Mutations in an antibody Fv modelled against the repressor DicA

The binder, an antibody Fv, covered a patch in the C-terminal part of the transcriptional repressor DicA from Caballeronia. This surface was formed by short helices and their adjoining loops, with aromatic and aliphatic side chains lying among charged ones. All structures and effects reported here came from a prediction model, and real binding may differ.

Target sequence: MPSVQIRVRQWGEAPDTMGAKLRCLRKDAGLTQQQLADKVGLSVKTIQSVELNVYSPCWQNFTKLAKFFSVSLDWLAE

Starting Fv: VH: EVQLLESGGGLVQPGGSLRLSCAASGFTLSKSFMAWVRQAPGKGLEWVSLLIVKTGITYYADSVKGRFTISRDNSKNTLFLQMNRLRVEDTAVYFCVRLGTSLTAAFILWGRGTLVTVSS VL: DIQMTQSPSTLSASVGDRVTMTCRASQTVDNDLAWYQQKPGKAPKLLIYQASNLYSGIPSRFSGSGSGTEFTLTISSLQPDDVATYYCQQEDNYFTFGLGTKVEIK

Residues were numbered sequentially along each chain. Binder residues carry the label HC (heavy chain) or LC (light chain), and unlabelled residues belong to DicA. In the starting complex, side chains from both chains surrounded the helical residue Trp59, CDR-H3 formed backbone hydrogen bonds with Leu73 and Asp74, and LC Asp32 formed a salt bridge with Lys67. Each mutant was compared with the parent sequence, the best design up to that point.

HC T55L, in CDR-H2, was predicted to strengthen binding. Threonine had only grazed Ala77, whereas the longer, nonpolar leucine rested against it, and HC Ile52 gained contact with Phe62. Better hydrophobic burial probably outweighed the loss of hydrogen bonds to Lys67, Leu73 and Asp74. This mutant became the parent sequence.

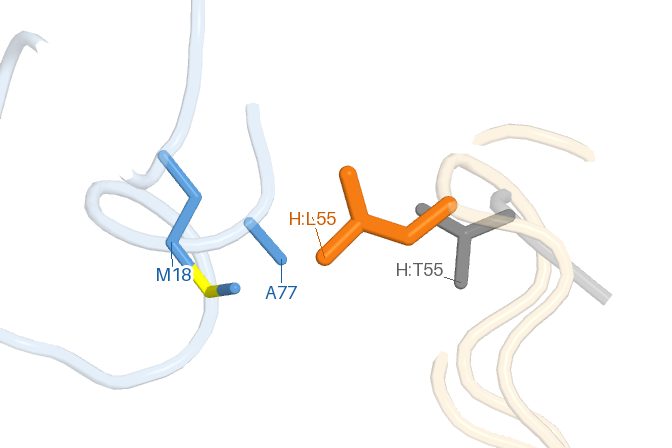
HC T55L near Met18 and Ala77, with the old side chain in gray, the new one in orange and target residues in blue. Throughout, dashed lines are the polar contacts of just the one model drawn; the text follows the consensus of the predictions, so the two can differ.

HC I52L with LC N93F ranked far lower. HC Ile52, in CDR-H2, had lain against Trp59 and Phe62, and LC Asn93, in CDR-L3, against Gln60. The model could not place this mutant reliably, leaving the contribution of each mutation unclear.

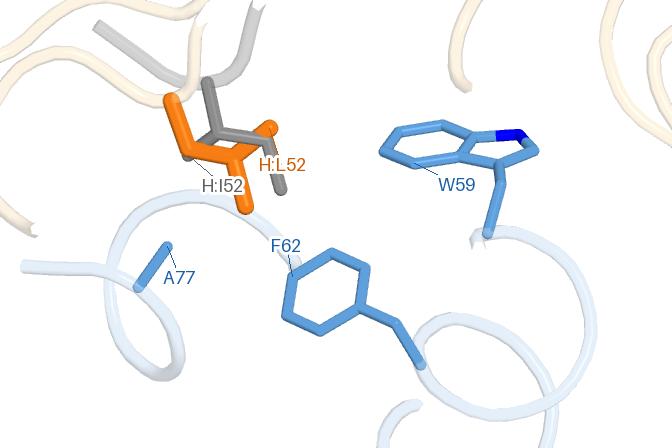
HC I52L with Trp59, Phe62 and Ala77.

The predicted effect of HC F33L/I57Q was strongly negative, and no dependable complex emerged. HC Phe33, in CDR-H1, had spanned Trp59, Phe62, Leu73 and Ala77, while HC Ile57, in CDR-H2, had touched Ser56. Losing the broad aromatic ring was a plausible cause, although the polar glutamine may have contributed.

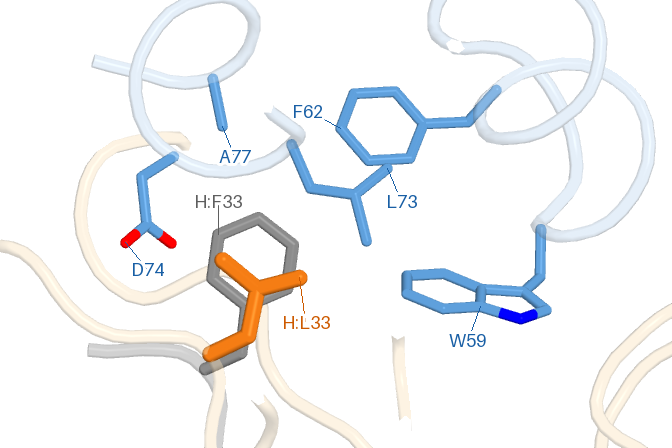
HC F33L with Trp59, Phe62, Leu73, Asp74 and Ala77.

With HC I52L alone, predicted binding was much weaker. Leucine kept the contacts with Trp59 and Phe62 and also reached Ala77, so the contacts did not explain the decline. Isoleucine branches closer to the backbone, a shape that may have suited the loop better.

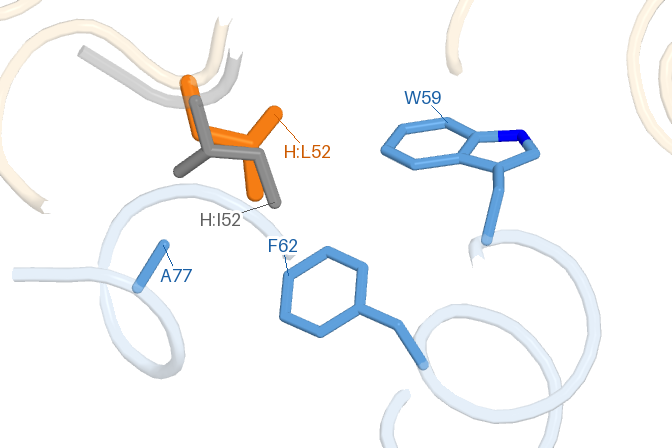
HC I52L beside Trp59, Phe62 and Ala77.

LC N93F alone made the Fv less likely to bind, by the model. Phenylalanine met Gln60 just as asparagine had, but found no hydrophobic partner, which perhaps left its ring poorly buried.

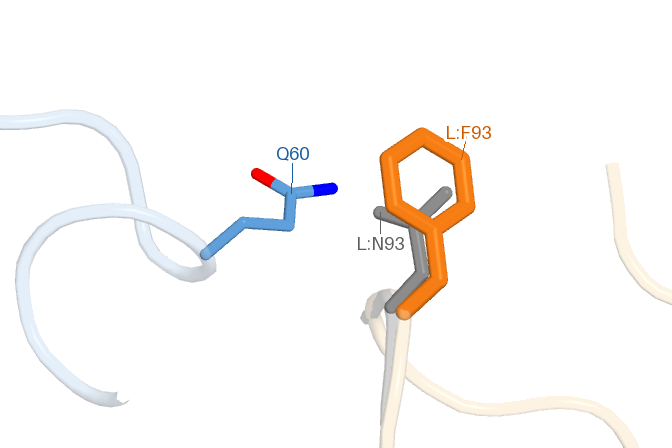
LC N93F beside Gln60.

HC L55V was predicted to weaken binding. The shorter valine touched the charged Glu78 instead of Ala77, and HC Ser102 recovered its backbone hydrogen bond with Leu73. Hydrophobicity alone was apparently insufficient here without the reach of leucine.

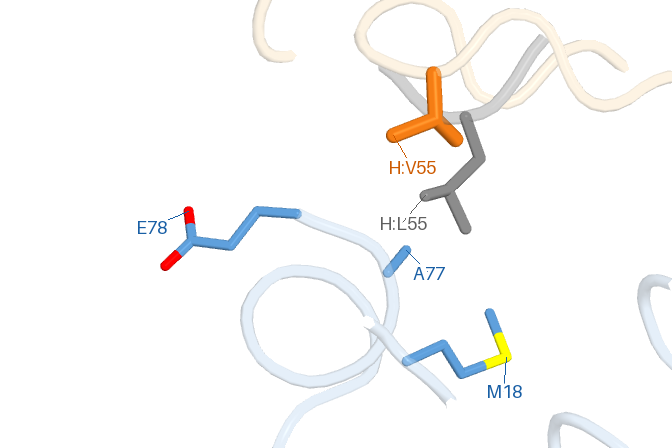
HC L55V with Met18, Ala77 and Glu78.

HC S102R, in CDR-H3, left predicted binding essentially unchanged, and the parent sequence was kept. Arginine, like serine, only skimmed Ser72 and Asp74, and formed no salt bridge despite the nearby acid.

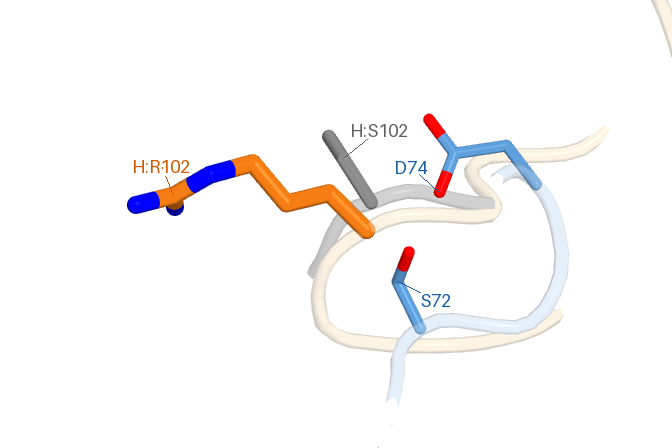
HC S102R near Ser72 and Asp74.

HC I57H/Y59D, both in CDR-H2, ranked about level with the parent sequence and was not retained. Histidine touched Cys58, whereas isoleucine had touched Ser56. HC Tyr59 had lain along Cys58 and Trp59 and hydrogen-bonded to the Pro57 backbone; aspartate bonded to the Trp59 backbone instead. The bond between HC Ser102 and Leu73 returned, and LC Asp30 paired with Lys67. These gains may have balanced the lost ring contacts.

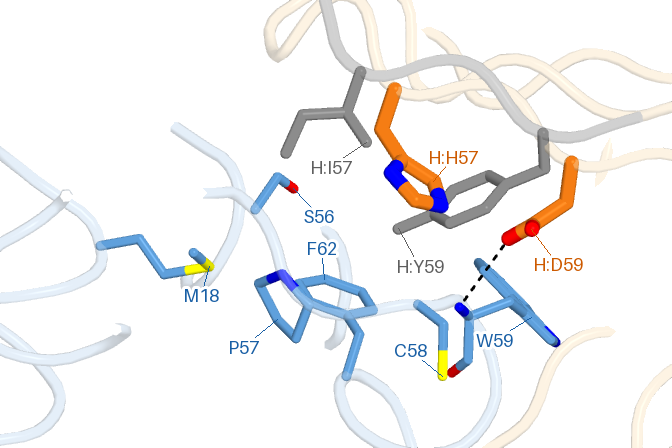
HC I57H/Y59D with Ser56, Pro57, Cys58 and Trp59.

HC L50G/A105D was far less likely to bind, by the model, and its position on the target was uncertain. HC Leu50, in CDR-H2, had supported Trp59, and HC Ala105, in CDR-H3, had lightly touched Trp59 and Leu73. Either a cavity left by glycine or a charge beside these nonpolar residues could have been responsible.

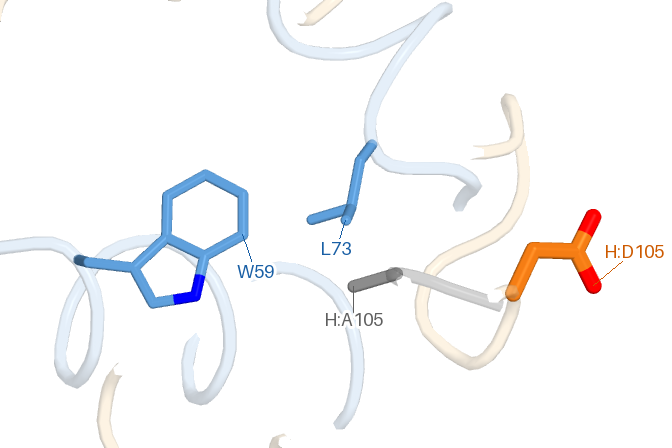
HC A105D near Trp59 and Leu73, with the mutant laid onto the pose of the earlier design.

HC F33T had a strongly negative predicted effect and gave no reliable binding mode. As a single mutation, it showed the importance of this position: a small, polar threonine presumably could not cover Trp59, Phe62, Leu73 and Ala77 as the ring had.

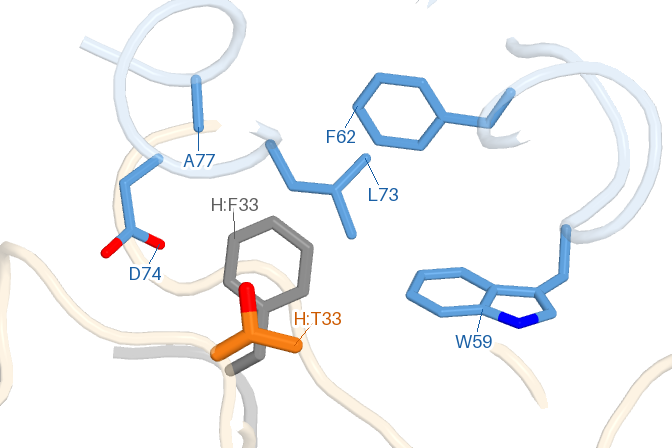
HC F33T with Trp59, Phe62, Leu73, Asp74 and Ala77.

For HC L55Q/S102T, predicted binding was much weaker, with no trustworthy complex to inspect. Glutamine put an amide where leucine had met Ala77, and threonine added branching beside Ser72 and Asp74. Since HC position 102 had tolerated arginine, glutamine was the likelier cause, though this was not isolated.

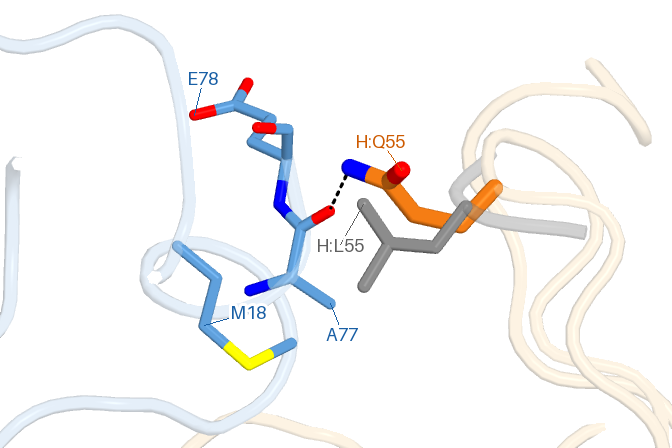
HC L55Q with Met18, Ala77 and Glu78.

HC F33W/L55S ranked far below the parent sequence and could not be positioned with confidence. Both original residues had contacted Ala77. Tryptophan may have crowded the space beside Trp59 and Phe62, or the small, polar serine may have left Ala77 exposed.

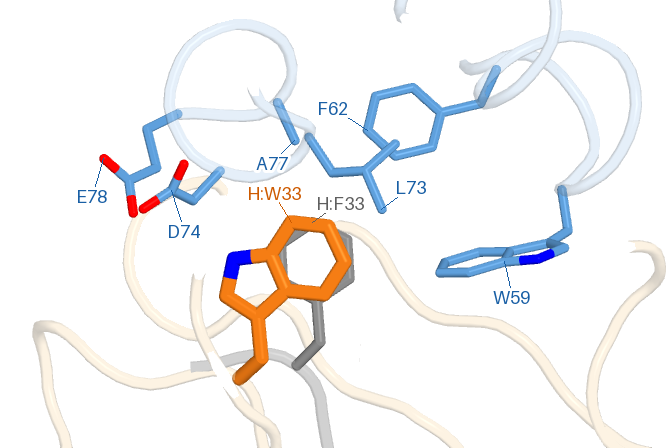
HC F33W with Trp59, Phe62, Leu73 and Ala77.

LC N93G was neutral in the model and was not carried forward. Glycine kept only a marginal contact with Gln60, suggesting that the asparagine side chain had contributed little.

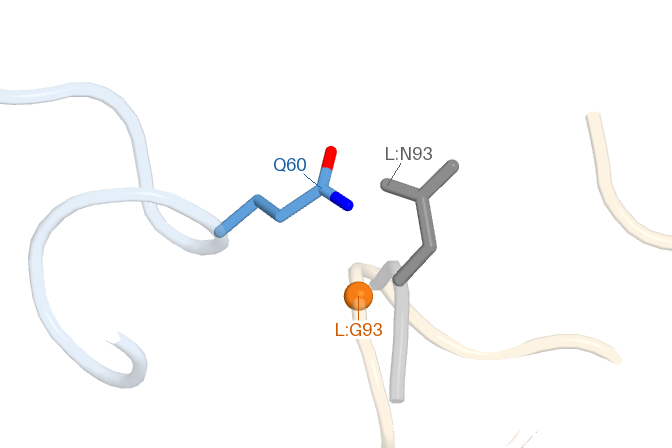
LC N93G beside Gln60.

HC G56N/Y59D was predicted to strengthen binding greatly and became the parent sequence. Neither glycine nor asparagine at HC position 56, in CDR-H2, held a steady target contact. HC Asp59 again hydrogen-bonded to the Trp59 backbone in place of the tyrosine bond to Pro57, and this time also nestled against Trp59. HC Ile57 reached Pro57, HC Ser102 bonded to Leu73 and LC Asp30 paired with Lys67, while HC Lys54 left Glu78. A short carboxylate is well suited to accepting a backbone hydrogen bond, but HC Y59D had been neutral alongside HC I57H. Keeping the isoleucine, or a loop shape favored by asparagine, may have mattered, so neither mutation could take sole credit.

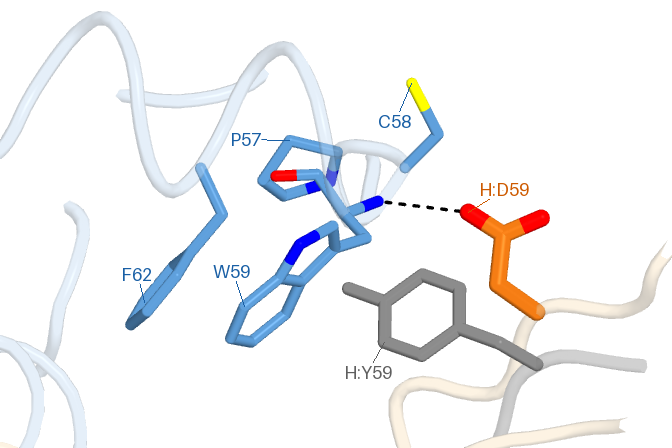
HC Y59D with Pro57, Cys58, Trp59 and Phe62.

The predicted effect of HC L55Y with LC N93S was strongly negative. Leucine had by now contacted both Phe62 and Ala77; tyrosine kept Ala77 but exchanged Phe62 for Met18, also bonding to its backbone. Serine hydrogen-bonded to Gln60, which asparagine had only brushed, and HC Lys54 bonded to the Glu78 backbone. The added bonds evidently did not compensate, possibly because the contact with Phe62 was worth more.

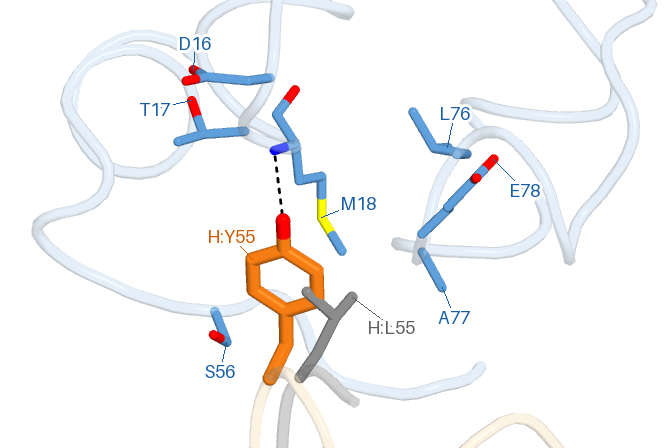
HC L55Y with Met18, Ala77 and Glu78.

On this parent sequence, HC I52L with LC N93F ranked lower. Leucine retained Phe62 but lost Trp59, while phenylalanine pressed more closely on Gln60. HC Ile57 moved from Ser56 to Cys58 and Phe62, and HC Phe33 lost contact with Asp74, suggesting a disturbed fit around Trp59.

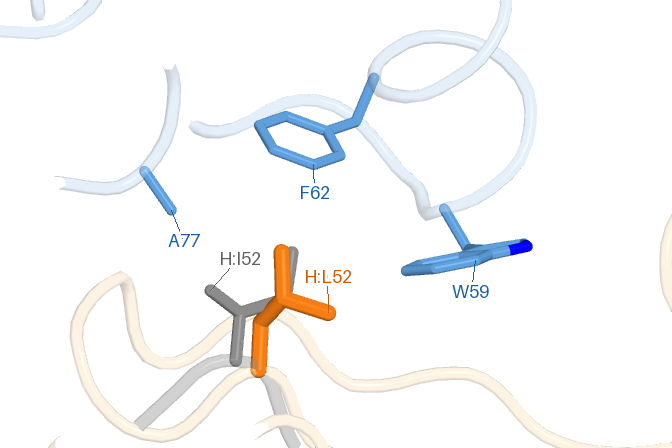
HC I52L with Trp59, Phe62 and Ala77.

HC I52L by itself was again predicted to weaken binding, though less severely than on the earlier parent sequence. Leucine traded Trp59 for Ala77 while keeping Phe62, HC Ile57 shifted from Ser56 to Phe62, and HC Phe33 again lost Asp74. The leucine was thus sufficient for a decline, consistent with a preference for the shape of isoleucine.

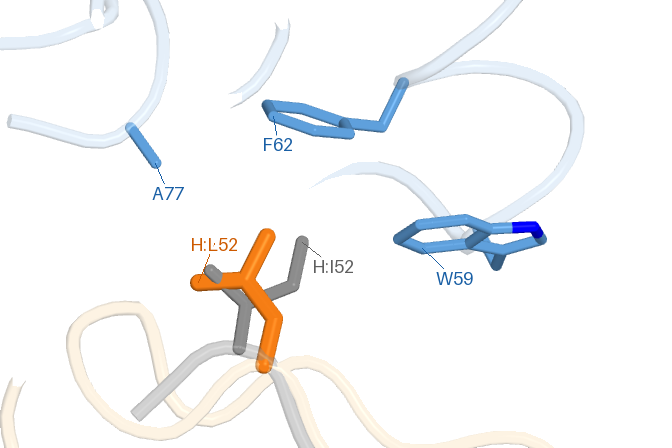
HC I52L beside Trp59, Phe62 and Ala77.

LC E91V/N93F, in CDR-L3, made no appreciable difference to predicted binding and was not adopted. Neither glutamate nor valine engaged the target steadily, and phenylalanine leaned on Gln60. HC Thr101 shifted its side-chain contact from Asp74 to Leu73, HC Phe33 lost Asp74, and HC Leu99 lost Trp59. The contacts did not reveal why phenylalanine was tolerated here.

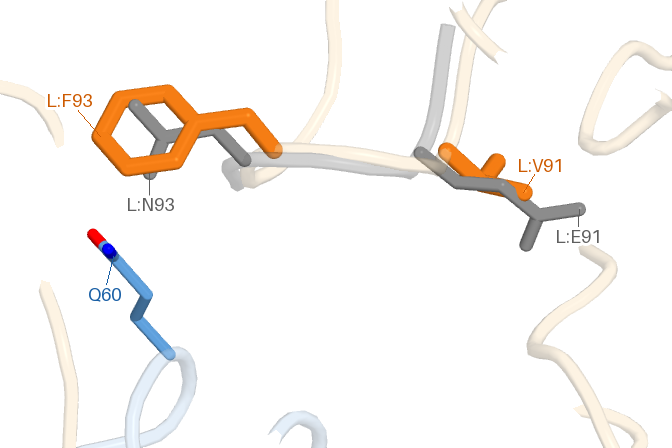
LC E91V/N93F with Gln60.

The best design overall was HC T55L/G56N/Y59D, which ranked far higher than the starting Fv and had a confidently predicted interface.

Final Fv: VH: EVQLLESGGGLVQPGGSLRLSCAASGFTLSKSFMAWVRQAPGKGLEWVSLLIVKLNITDYADSVKGRFTISRDNSKNTLFLQMNRLRVEDTAVYFCVRLGTSLTAAFILWGRGTLVTVSS VL: DIQMTQSPSTLSASVGDRVTMTCRASQTVDNDLAWYQQKPGKAPKLLIYQASNLYSGIPSRFSGSGSGTEFTLTISSLQPDDVATYYCQQEDNYFTFGLGTKVEIK

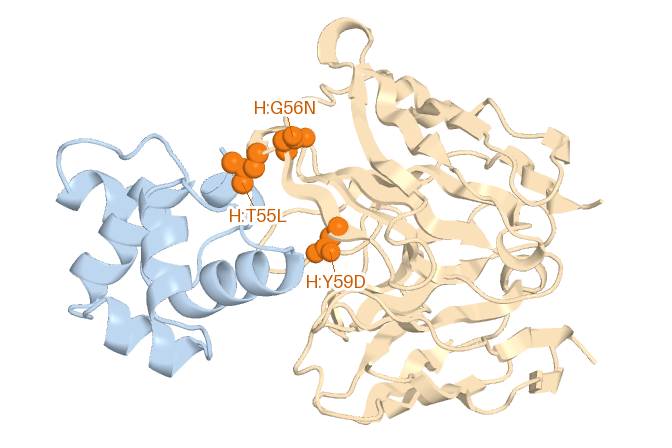
The final complex, with the target in pale blue, the binder in pale orange and side chains that differ from the start as orange spheres.

The predictions favored a closely fitted hydrophobic cover over Trp59, Phe62, Leu73 and Ala77. This called for phenylalanine at HC 33, isoleucine at HC 52 and leucine at HC 55, with HC Leu50, HC Leu99, HC Ala105, LC Tyr94 and LC Phe95 completing the enclosure of Trp59. HC Asp59, bonded to the Trp59 backbone, was favored in combination with HC Asn56 and HC Ile57. Backbone bonds from CDR-H3 to Leu73 and Asp74, and salt bridges from LC Asp30, Asp32 and Asp92 to Lys67, supplied further polar contacts, although those aspartates were never varied. HC 102 and LC 93 tolerated some change but offered no gain. The predictions argued against smaller or polar residues in the hydrophobic cover, against leucine at HC 52, and against sacrificing a close nonpolar fit for extra hydrogen bonds.